Q: A tryptophan stands out among the phenylalanines along a helical stretch of the target, a PqqD family protein from Calditrichota bacterium. The binder is a three-helix minibinder.

Target: MPDQSRRNFFRAFIGQTLAWFGEAQGQRHLPLSALRLLPEEIVRRIEPVFFDDGEWQIEAGRLLAYDKAADDYREFHRFSGEEQALVDYFQQGLTLEAIAAEIASQFTLPADTAFRQVTELFFELAELRVCHPAEMEAIETYFDEQGI

Starting design: SEHQRRYIATLSREERRELIRKLEIVIRGLERQLRLFMAGADPDDPEDAHLISIAKKLLAKMKDFKRMVEESLQ

Predicted structure:
Amino acid sequence: MPDQSRRNFFRAFIGQTLAWFGEAQGQRHLPLSALRLLPEEIVRRIEPVFFDDGEWQIEAGRLLAYDKAADDYREFHRFSGEEQALVDYFQQGLTLEAIAAEIASQFTLPADTAFRQVTELFFELAELRVCHPAEMEAIETYFDEQGI
Amino acid sequence: SEHQRRYIATLSREERRELIRKLEIVIRGLERQLRLFMAGADPDDPEDAHLISIAKKLLAKMKDFKRMVEESLQ
Repeated sequence: MPDQSRRNFFRAFIGQTLAWFGEAQGQRHLPLSALRLLPEEIVRRIEPVFFDDGEWQIEAGRLLAYDKAADDYREFHRFSGEEQALVDYFQQGLTLEAIAAEIASQFTLPADTAFRQVTELFFELAELRVCHPAEMEAIETYFDEQGI
Repeated sequence: SEHQRRYIATLSREERRELIRKLEIVIRGLERQLRLFMAGADPDDPEDAHLISIAKKLLAKMKDFKRMVEESLQ
């Protein structure tokens, strides 16, 4: 098969497996780990926003998870200075590309290094359901069109 | 995870056995497709490396979940 056709087939196969695996675990929605399958062009335009469901809180450089048994928040992760700077740009109407540009300038990083750091942190937090793309319906439509 | 354990607890023993059988089929299918993809992959192409990494992480997660379902039957 041509190289692009091989990639497109494999990408679709992974996406279908992810969708099946979500259903196999009793979930009704495509897992946010599927965002990693998006083309870079689409990833660049993602505007990250936080979920508003009370499961997570960010405070004083820490990511806090709600502990239902304790009815309190407990530290899940401590952000580095760079991670906190990245997360501080979330939910301000900036795309991941725009955030990466700000971070590259602030920390004197190569553009591709900053973009990789921003996107990796975004994907990790999205998988935990800390954040999501502002326009989830458009992304879900893209996946539907790809047969995912 | 705790969510996975709660979900497994809602299943009958027969449903758990069927889930294990389905996981085995899907895991083998992804392993086969990953091998086929890697055989033609360019190790220097970041897009190929990216897809391989995602597939490997998914395999690990499915195998862990299968193990969890299997342990619930013991």

What kind of evidence is there?

A: Structures and binding effects alike are computed from modelled interfaces, not measured.

Q: The first trial makes three replacements in the binder: G29N in helix 2, and H50D and L51E in helix 3. G29 grazes target F13, H50 hydrogen-bonds to the backbone of target R36, and L51 lies against target R7, F10, R11 and I14. What would you expect for binding strength?

A: Probably no change. D50 has no steady partner, while E51 keeps F10 and forms a salt bridge with R11, which may offset the losses. The starting sequence remains the working design.

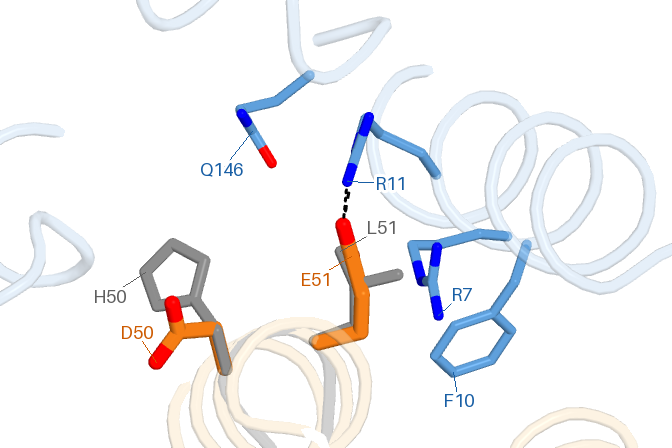
L51E and H50D near target R7, F10, R11 and Q146, with old side chains gray, new ones orange and target residues blue. Here and below, any dashes link polar atoms that lie close in one sampled model; only those that persist from model to model count as bonds in the text.

Q: Loop residue A41 brushes target R6, and A55 in helix 3 meets target F10 and I14. Is the effect of A41S with A55L positive, negative or null?

A: Null, as predicted. Leucine keeps the same partners while nearby contacts shuffle, suggesting room for bulk but no reward. Neither replacement stays.

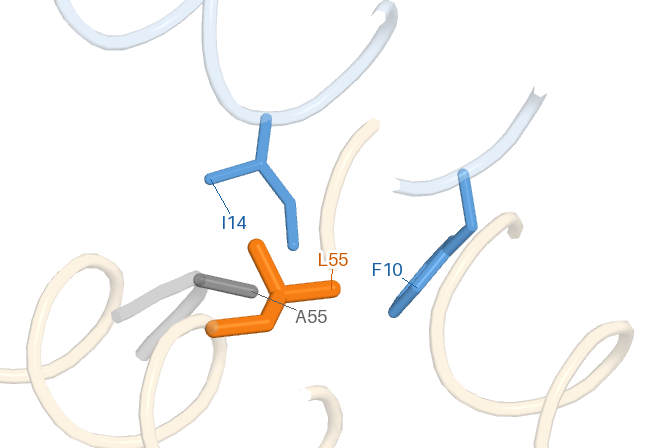
A55L beside target F10 and I14.

Q: Y7 in helix 1 rests on target Q25 and G26. F37 in helix 2 covers target R6, R7 and F10, with a backbone hydrogen bond to R6. Would Y7N and F37Q disrupt binding?

A: No, predicted binding looks undisturbed. N7 retains Q25, and Q37 still reaches F10 and hydrogen-bonds to R6, so neither ring seems essential. The working design stands.

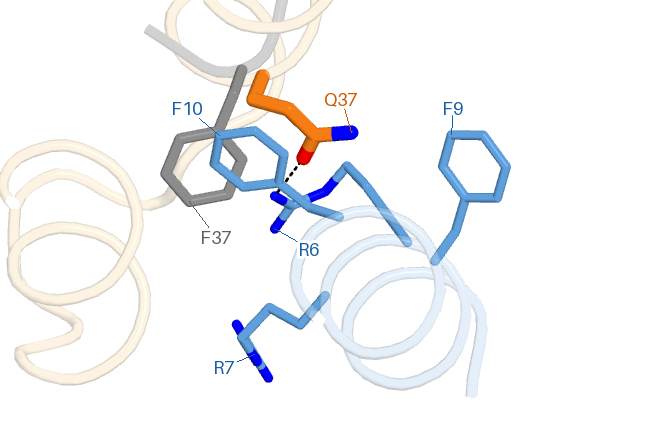
F37Q among target R6, R7, F9 and F10.

Q: L19 in helix 2 skims target A24, and H50 bonds to target R36. Could L19P with H50F boost affinity?

A: No, predicted binding stays level, and neither is kept. P19 has no steady target contact. F50 settles against target P39, Y142, Q146 and I148, perhaps an even trade for the hydrogen bond.

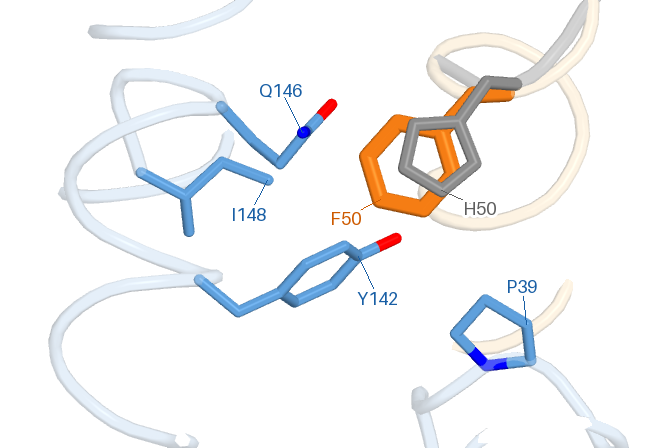
H50F with target P39, Y142, Q146 and I148.

Q: In helix 3, I54 leans on target R36 and L37, and L58 on target T17 and L18. With I54K and L58R, plus L19I near target A24, is binding tightened or loosened?

A: Greatly loosened, by the look of the prediction, so all three are dropped. No reliable bound arrangement emerges. Putting charges against leucines, and a lysine beside an arginine, is a plausible cause.

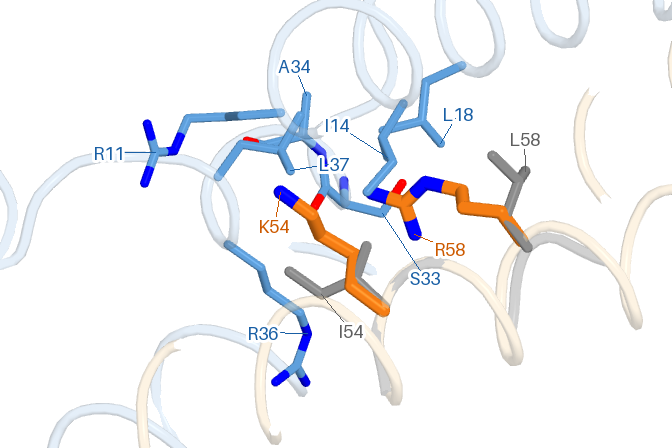
L58R and I54K near target I14, L18, R36 and L37.

Q: What would you expect from Y7D and A55S, where Y7 touches target Q25 and G26, and A55 target F10 and I14?

A: Probably nothing, so the working design stands. D7 hardly reaches Q25, while S55 keeps both partners. With leucine also tolerated, position 55 seems permissive.

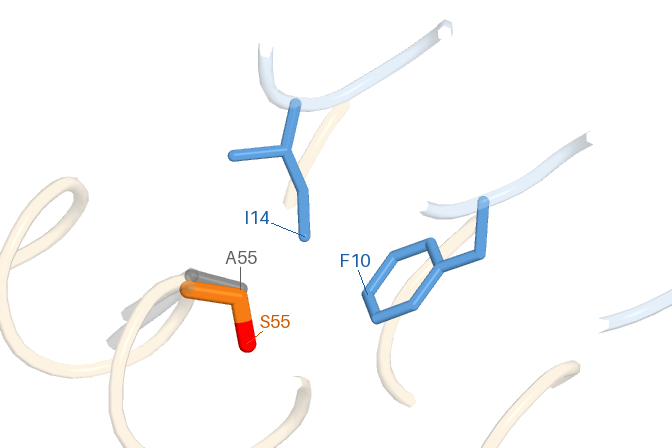
A55S beside target F10 and I14.

Q: Q4 in helix 1 hydrogen-bonds to target Q25, and F65 in helix 3 lies on target F21 and Q25. Is the effect of Q4H with F65L positive, negative or null?

A: The prediction is null, and neither stays. H4 loses the bond, but binder Y7 gains one to the backbone of target A24. Leucine apparently covers F21 and Q25 adequately.

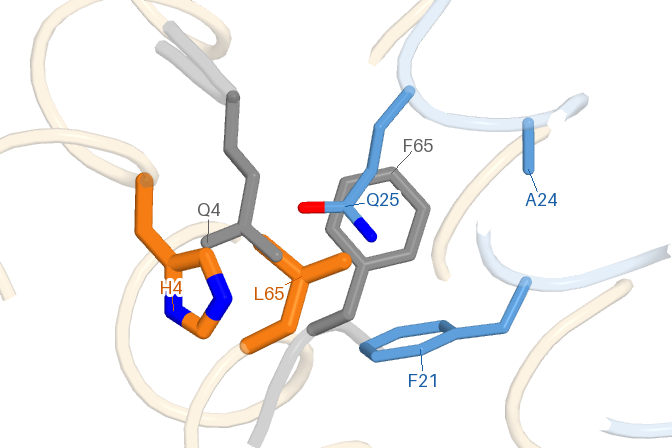
F65L and Q4H around target F21, A24 and Q25.

Q: I54 contacts target R36 and L37, and M62 in helix 3 contacts target T17 and F21. Would I54D and M62W disrupt binding?

A: Yes, predicted binding is severely disrupted, with no dependable complex, and the pair is discarded. Aspartate may be costly to bury, tryptophan may be too large, or both.

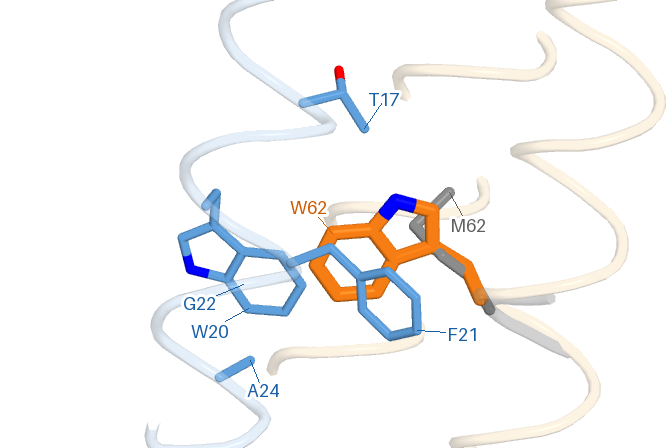
M62W near target T17, W20 and F21.

Q: In helix 3, D48 forms a salt bridge with target R7, and K61 touches target F21. Could D48L with K61S boost affinity?

A: Yes, the prediction improves, and both enter the working design. L48 lies along R7, whose side chain offers nonpolar surface as well as charge, and S61 still meets F21. The binder's first three residues also gain contacts with target E127, E124 and Q27, while backbone bonds to target R6 disappear. Those gains also appear in the level H50F trial, so they cannot fully explain this result, and neither replacement can be credited alone.

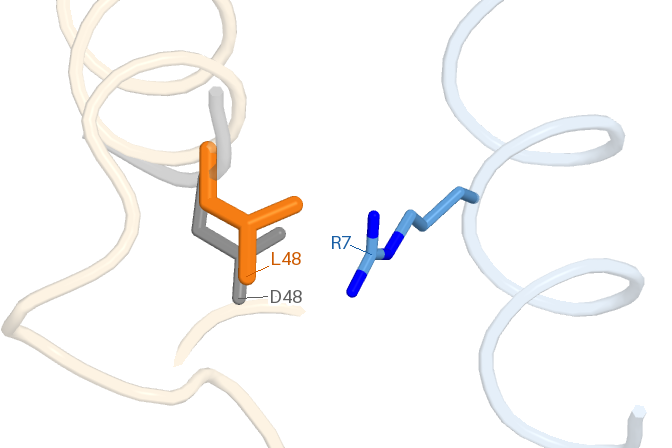
D48L beside target R7.

Q: E47 in helix 3 now pairs with target R7 and R11, and L58 touches target T17, L18 and F21. With E47H and L58E, is binding tightened or loosened?

A: Sharply loosened in the prediction, which yields no trustworthy placement. Losing the salt bridges and pushing a charge into a nonpolar patch could each hurt. Both are rejected.

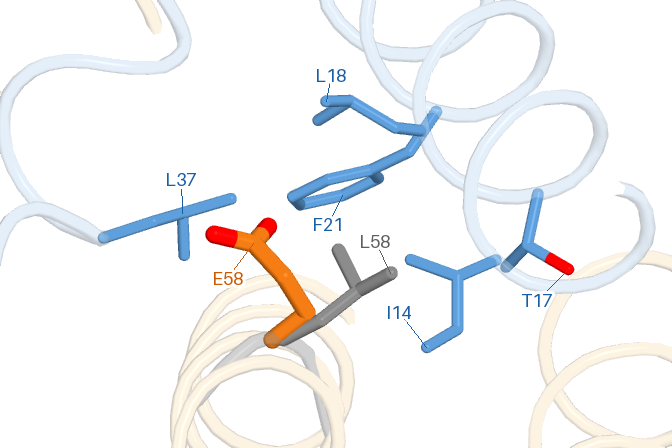
L58E near target I14, T17, L18, F21 and L37.

Q: E2 in helix 1 touches target F76 and bonds through its backbone to target E124. L30 in helix 2 meets target F13, and M62 meets target T17 and F21. What would you expect from E2R, L30M and M62G?

A: Probably stronger binding, and all three join the working design. R2 adds a salt bridge with E124 and a hydrogen bond to target H77. M30 spans F13 and T17, G62 only grazes F21, and the backbone bonds to target R6 return. Turning likely repulsion from E124 into attraction is an appealing explanation, though no variant isolates it.

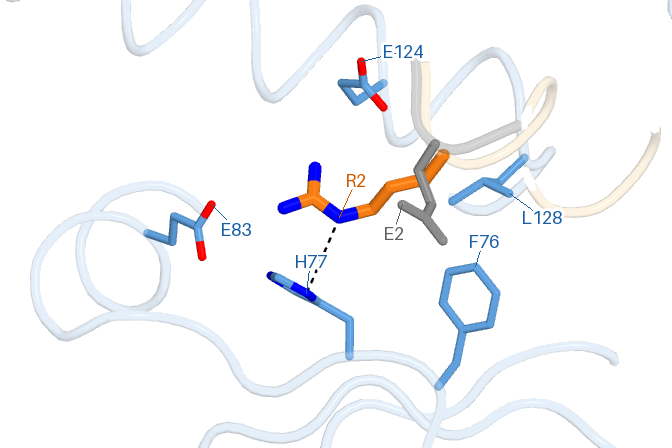
E2R among target F76, H77, E83, E124 and L128.

Q: Q33 in helix 2 rests against target F13, and F65 against target Q25. Is the effect of Q33A with F65Y positive, negative or null?

A: Null in the prediction, so neither stays. Alanine still touches F13. Y65 reaches target F21 and hydrogen-bonds to the backbone of target A24, but small losses elsewhere may cancel that.

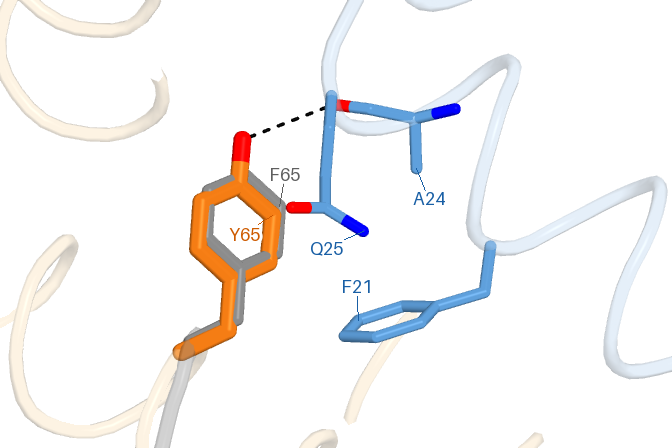
F65Y with target F21, A24 and Q25.

Q: At those same positions, facing target F13 and Q25, would Q33I and F65Q disrupt binding?

A: Yes, the predicted loss is large, no convincing complex forms, and both are dropped. Position 65 accepts phenylalanine, leucine and tyrosine, so it may need nonpolar bulk. Branched isoleucine might also fit poorly at 33.

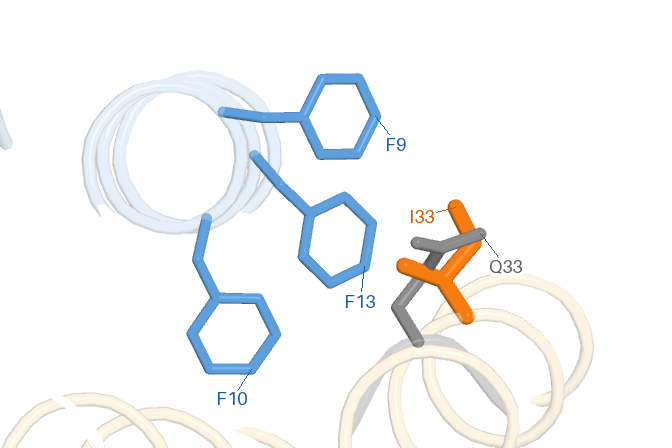
Q33I near target F9, F10 and F13.

Q: M30 covers target F13 and T17, and I54 now contacts target I148. Could M30S with I54S boost affinity?

A: No, predicted binding falls steeply, leaving no settled arrangement. Small polar serines probably strip nonpolar cover from both places. Neither is kept.

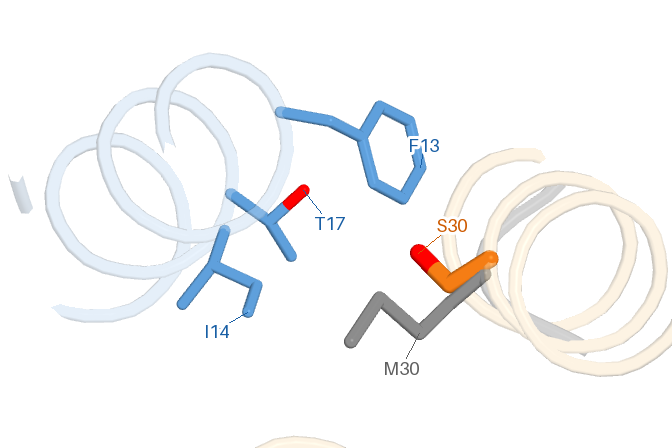
M30S near target F13, I14 and T17.

Q: S1, at the binder's tip, hydrogen-bonds to target E127. L36 in helix 2 and A41 in the loop both brush target R6. With S1Q, L36I and A41R, is binding tightened or loosened?

A: Much loosened, by the look of the prediction, with no reliable fit, so all are discarded. R41 might repel target R6, but such light contacts do not really explain the drop.

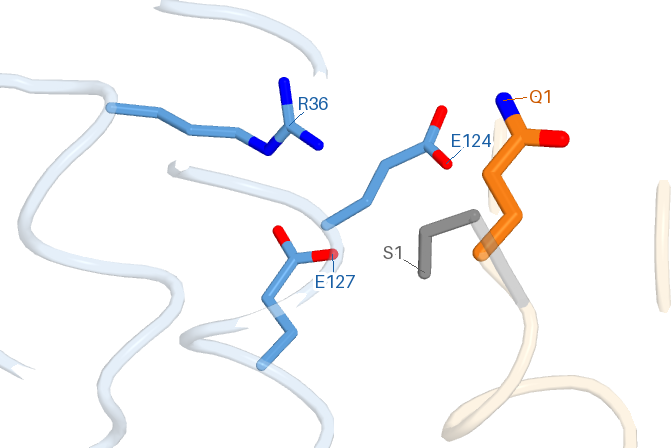
S1Q near target R36, E124 and E127.

Q: V26 in helix 2 sits against target W20 and F21, and L58 against target T17, L18 and F21. What would you expect from V26H and L58F?

A: Probably far weaker binding, and neither stays. The model finds no credible placement. Both bring rigid rings toward F21, where space may be tight, and histidine adds polarity.

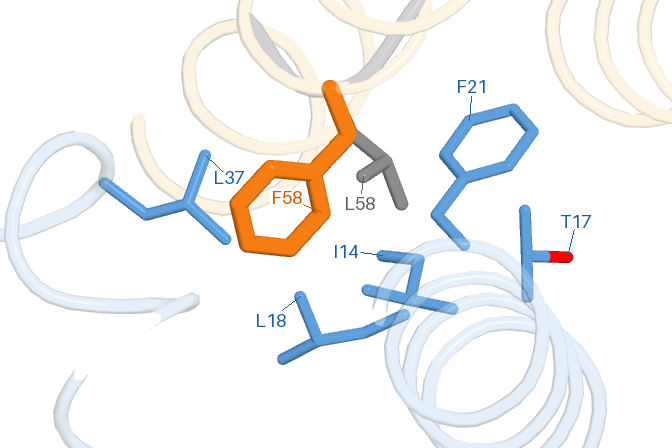
L58F near target I14, T17, L18, F21 and L37.

Q: Q33 faces target F13, and I54 faces target I148. Is the effect of Q33A with I54S positive, negative or null?

A: Strongly negative in the prediction, with no dependable complex, so the working design stands. Since Q33A is tolerated alongside F65Y, I54S is the likelier cause.

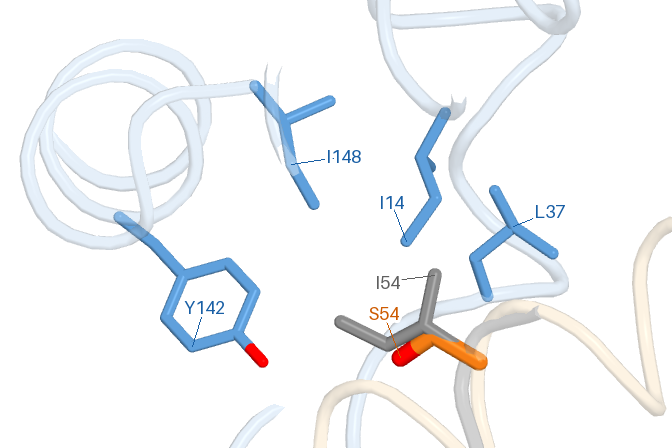
I54S near target I14, L37, Y142 and I148.

Q: G40 in helix 2 bonds through its backbone to target R6, L58 contacts target T17, L18 and F21, and G62 skims F21. Would G40W, L58W and G62W disrupt binding?

A: Yes, predicted binding suffers badly, and all are rejected. No well-defined fit remains, plausibly because neighbouring tryptophans overcrowd the surface around F21.

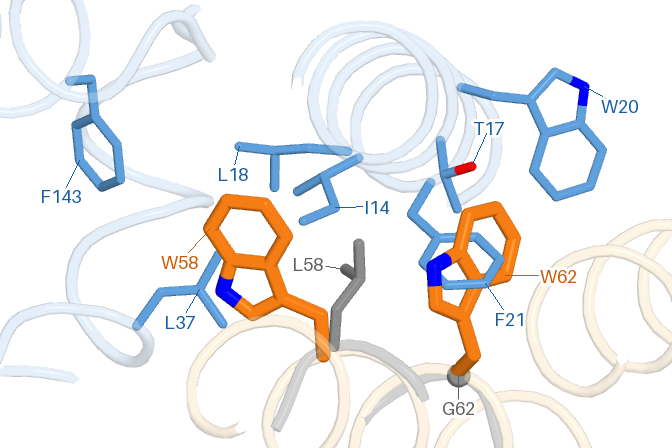
L58W and G62W near target T17, L18, W20 and F21.

Q: In helix 3, L51 touches target F10 and R11, and K57 touches target L37. Could L51E with K57L boost affinity?

A: No, predicted binding drops far, without a reliable complex, and neither is kept. L51E is tolerated in the first trial, so K57L or the changed surroundings may be responsible. The contacts do not settle it.

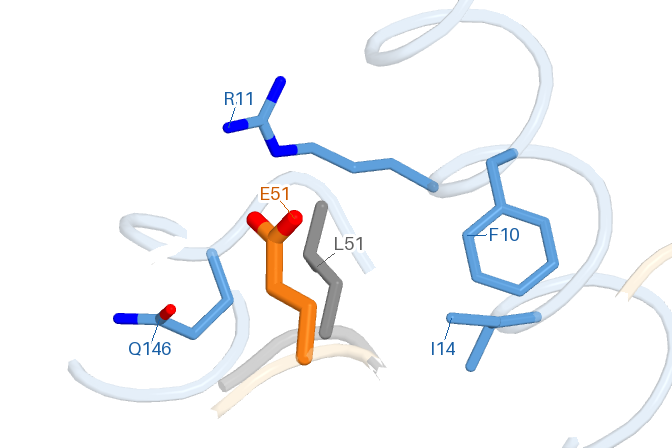
L51E near target F10, R11, I14 and Q146.

Q: Which design comes out best overall?

A: The one carrying D48L, K61S, E2R, L30M and M62G. Its interface is confidently modelled, and it is predicted to bind far better than the starting design.

Final design: SRHQRRYIATLSREERRELIRKLEIVIRGMERQLRLFMAGADPDDPELAHLISIAKKLLASGKDFKRMVEESLQ

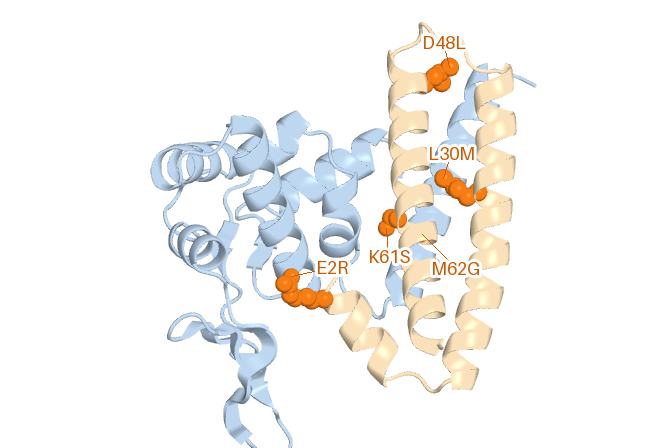
The whole final complex, target pale blue and binder pale orange, with side chains that differ from the start as orange spheres.

Q: What does this target want from a binder?

A: The predictions favor moderately sized nonpolar side chains along the target helix running from F10 to F21: binder V26, leucine or methionine at 30, and L58, with I54 alongside near target L37 and I148. Position 65 seems to want a large, mostly nonpolar residue.

Around that core, they favor arginine at binder position 2 facing target E124, glutamate at 47 facing target R7 and R11, and leucine at 48 along R7. Positions 61 and 62 can be small, while 7, 50 and 55 tolerate variety.

They disfavor charged or small polar residues at 54, charges or rings at 58, and tryptophan at 62. Because the replacements always come in groups, each preference is an inference, best supported at 54 and 58.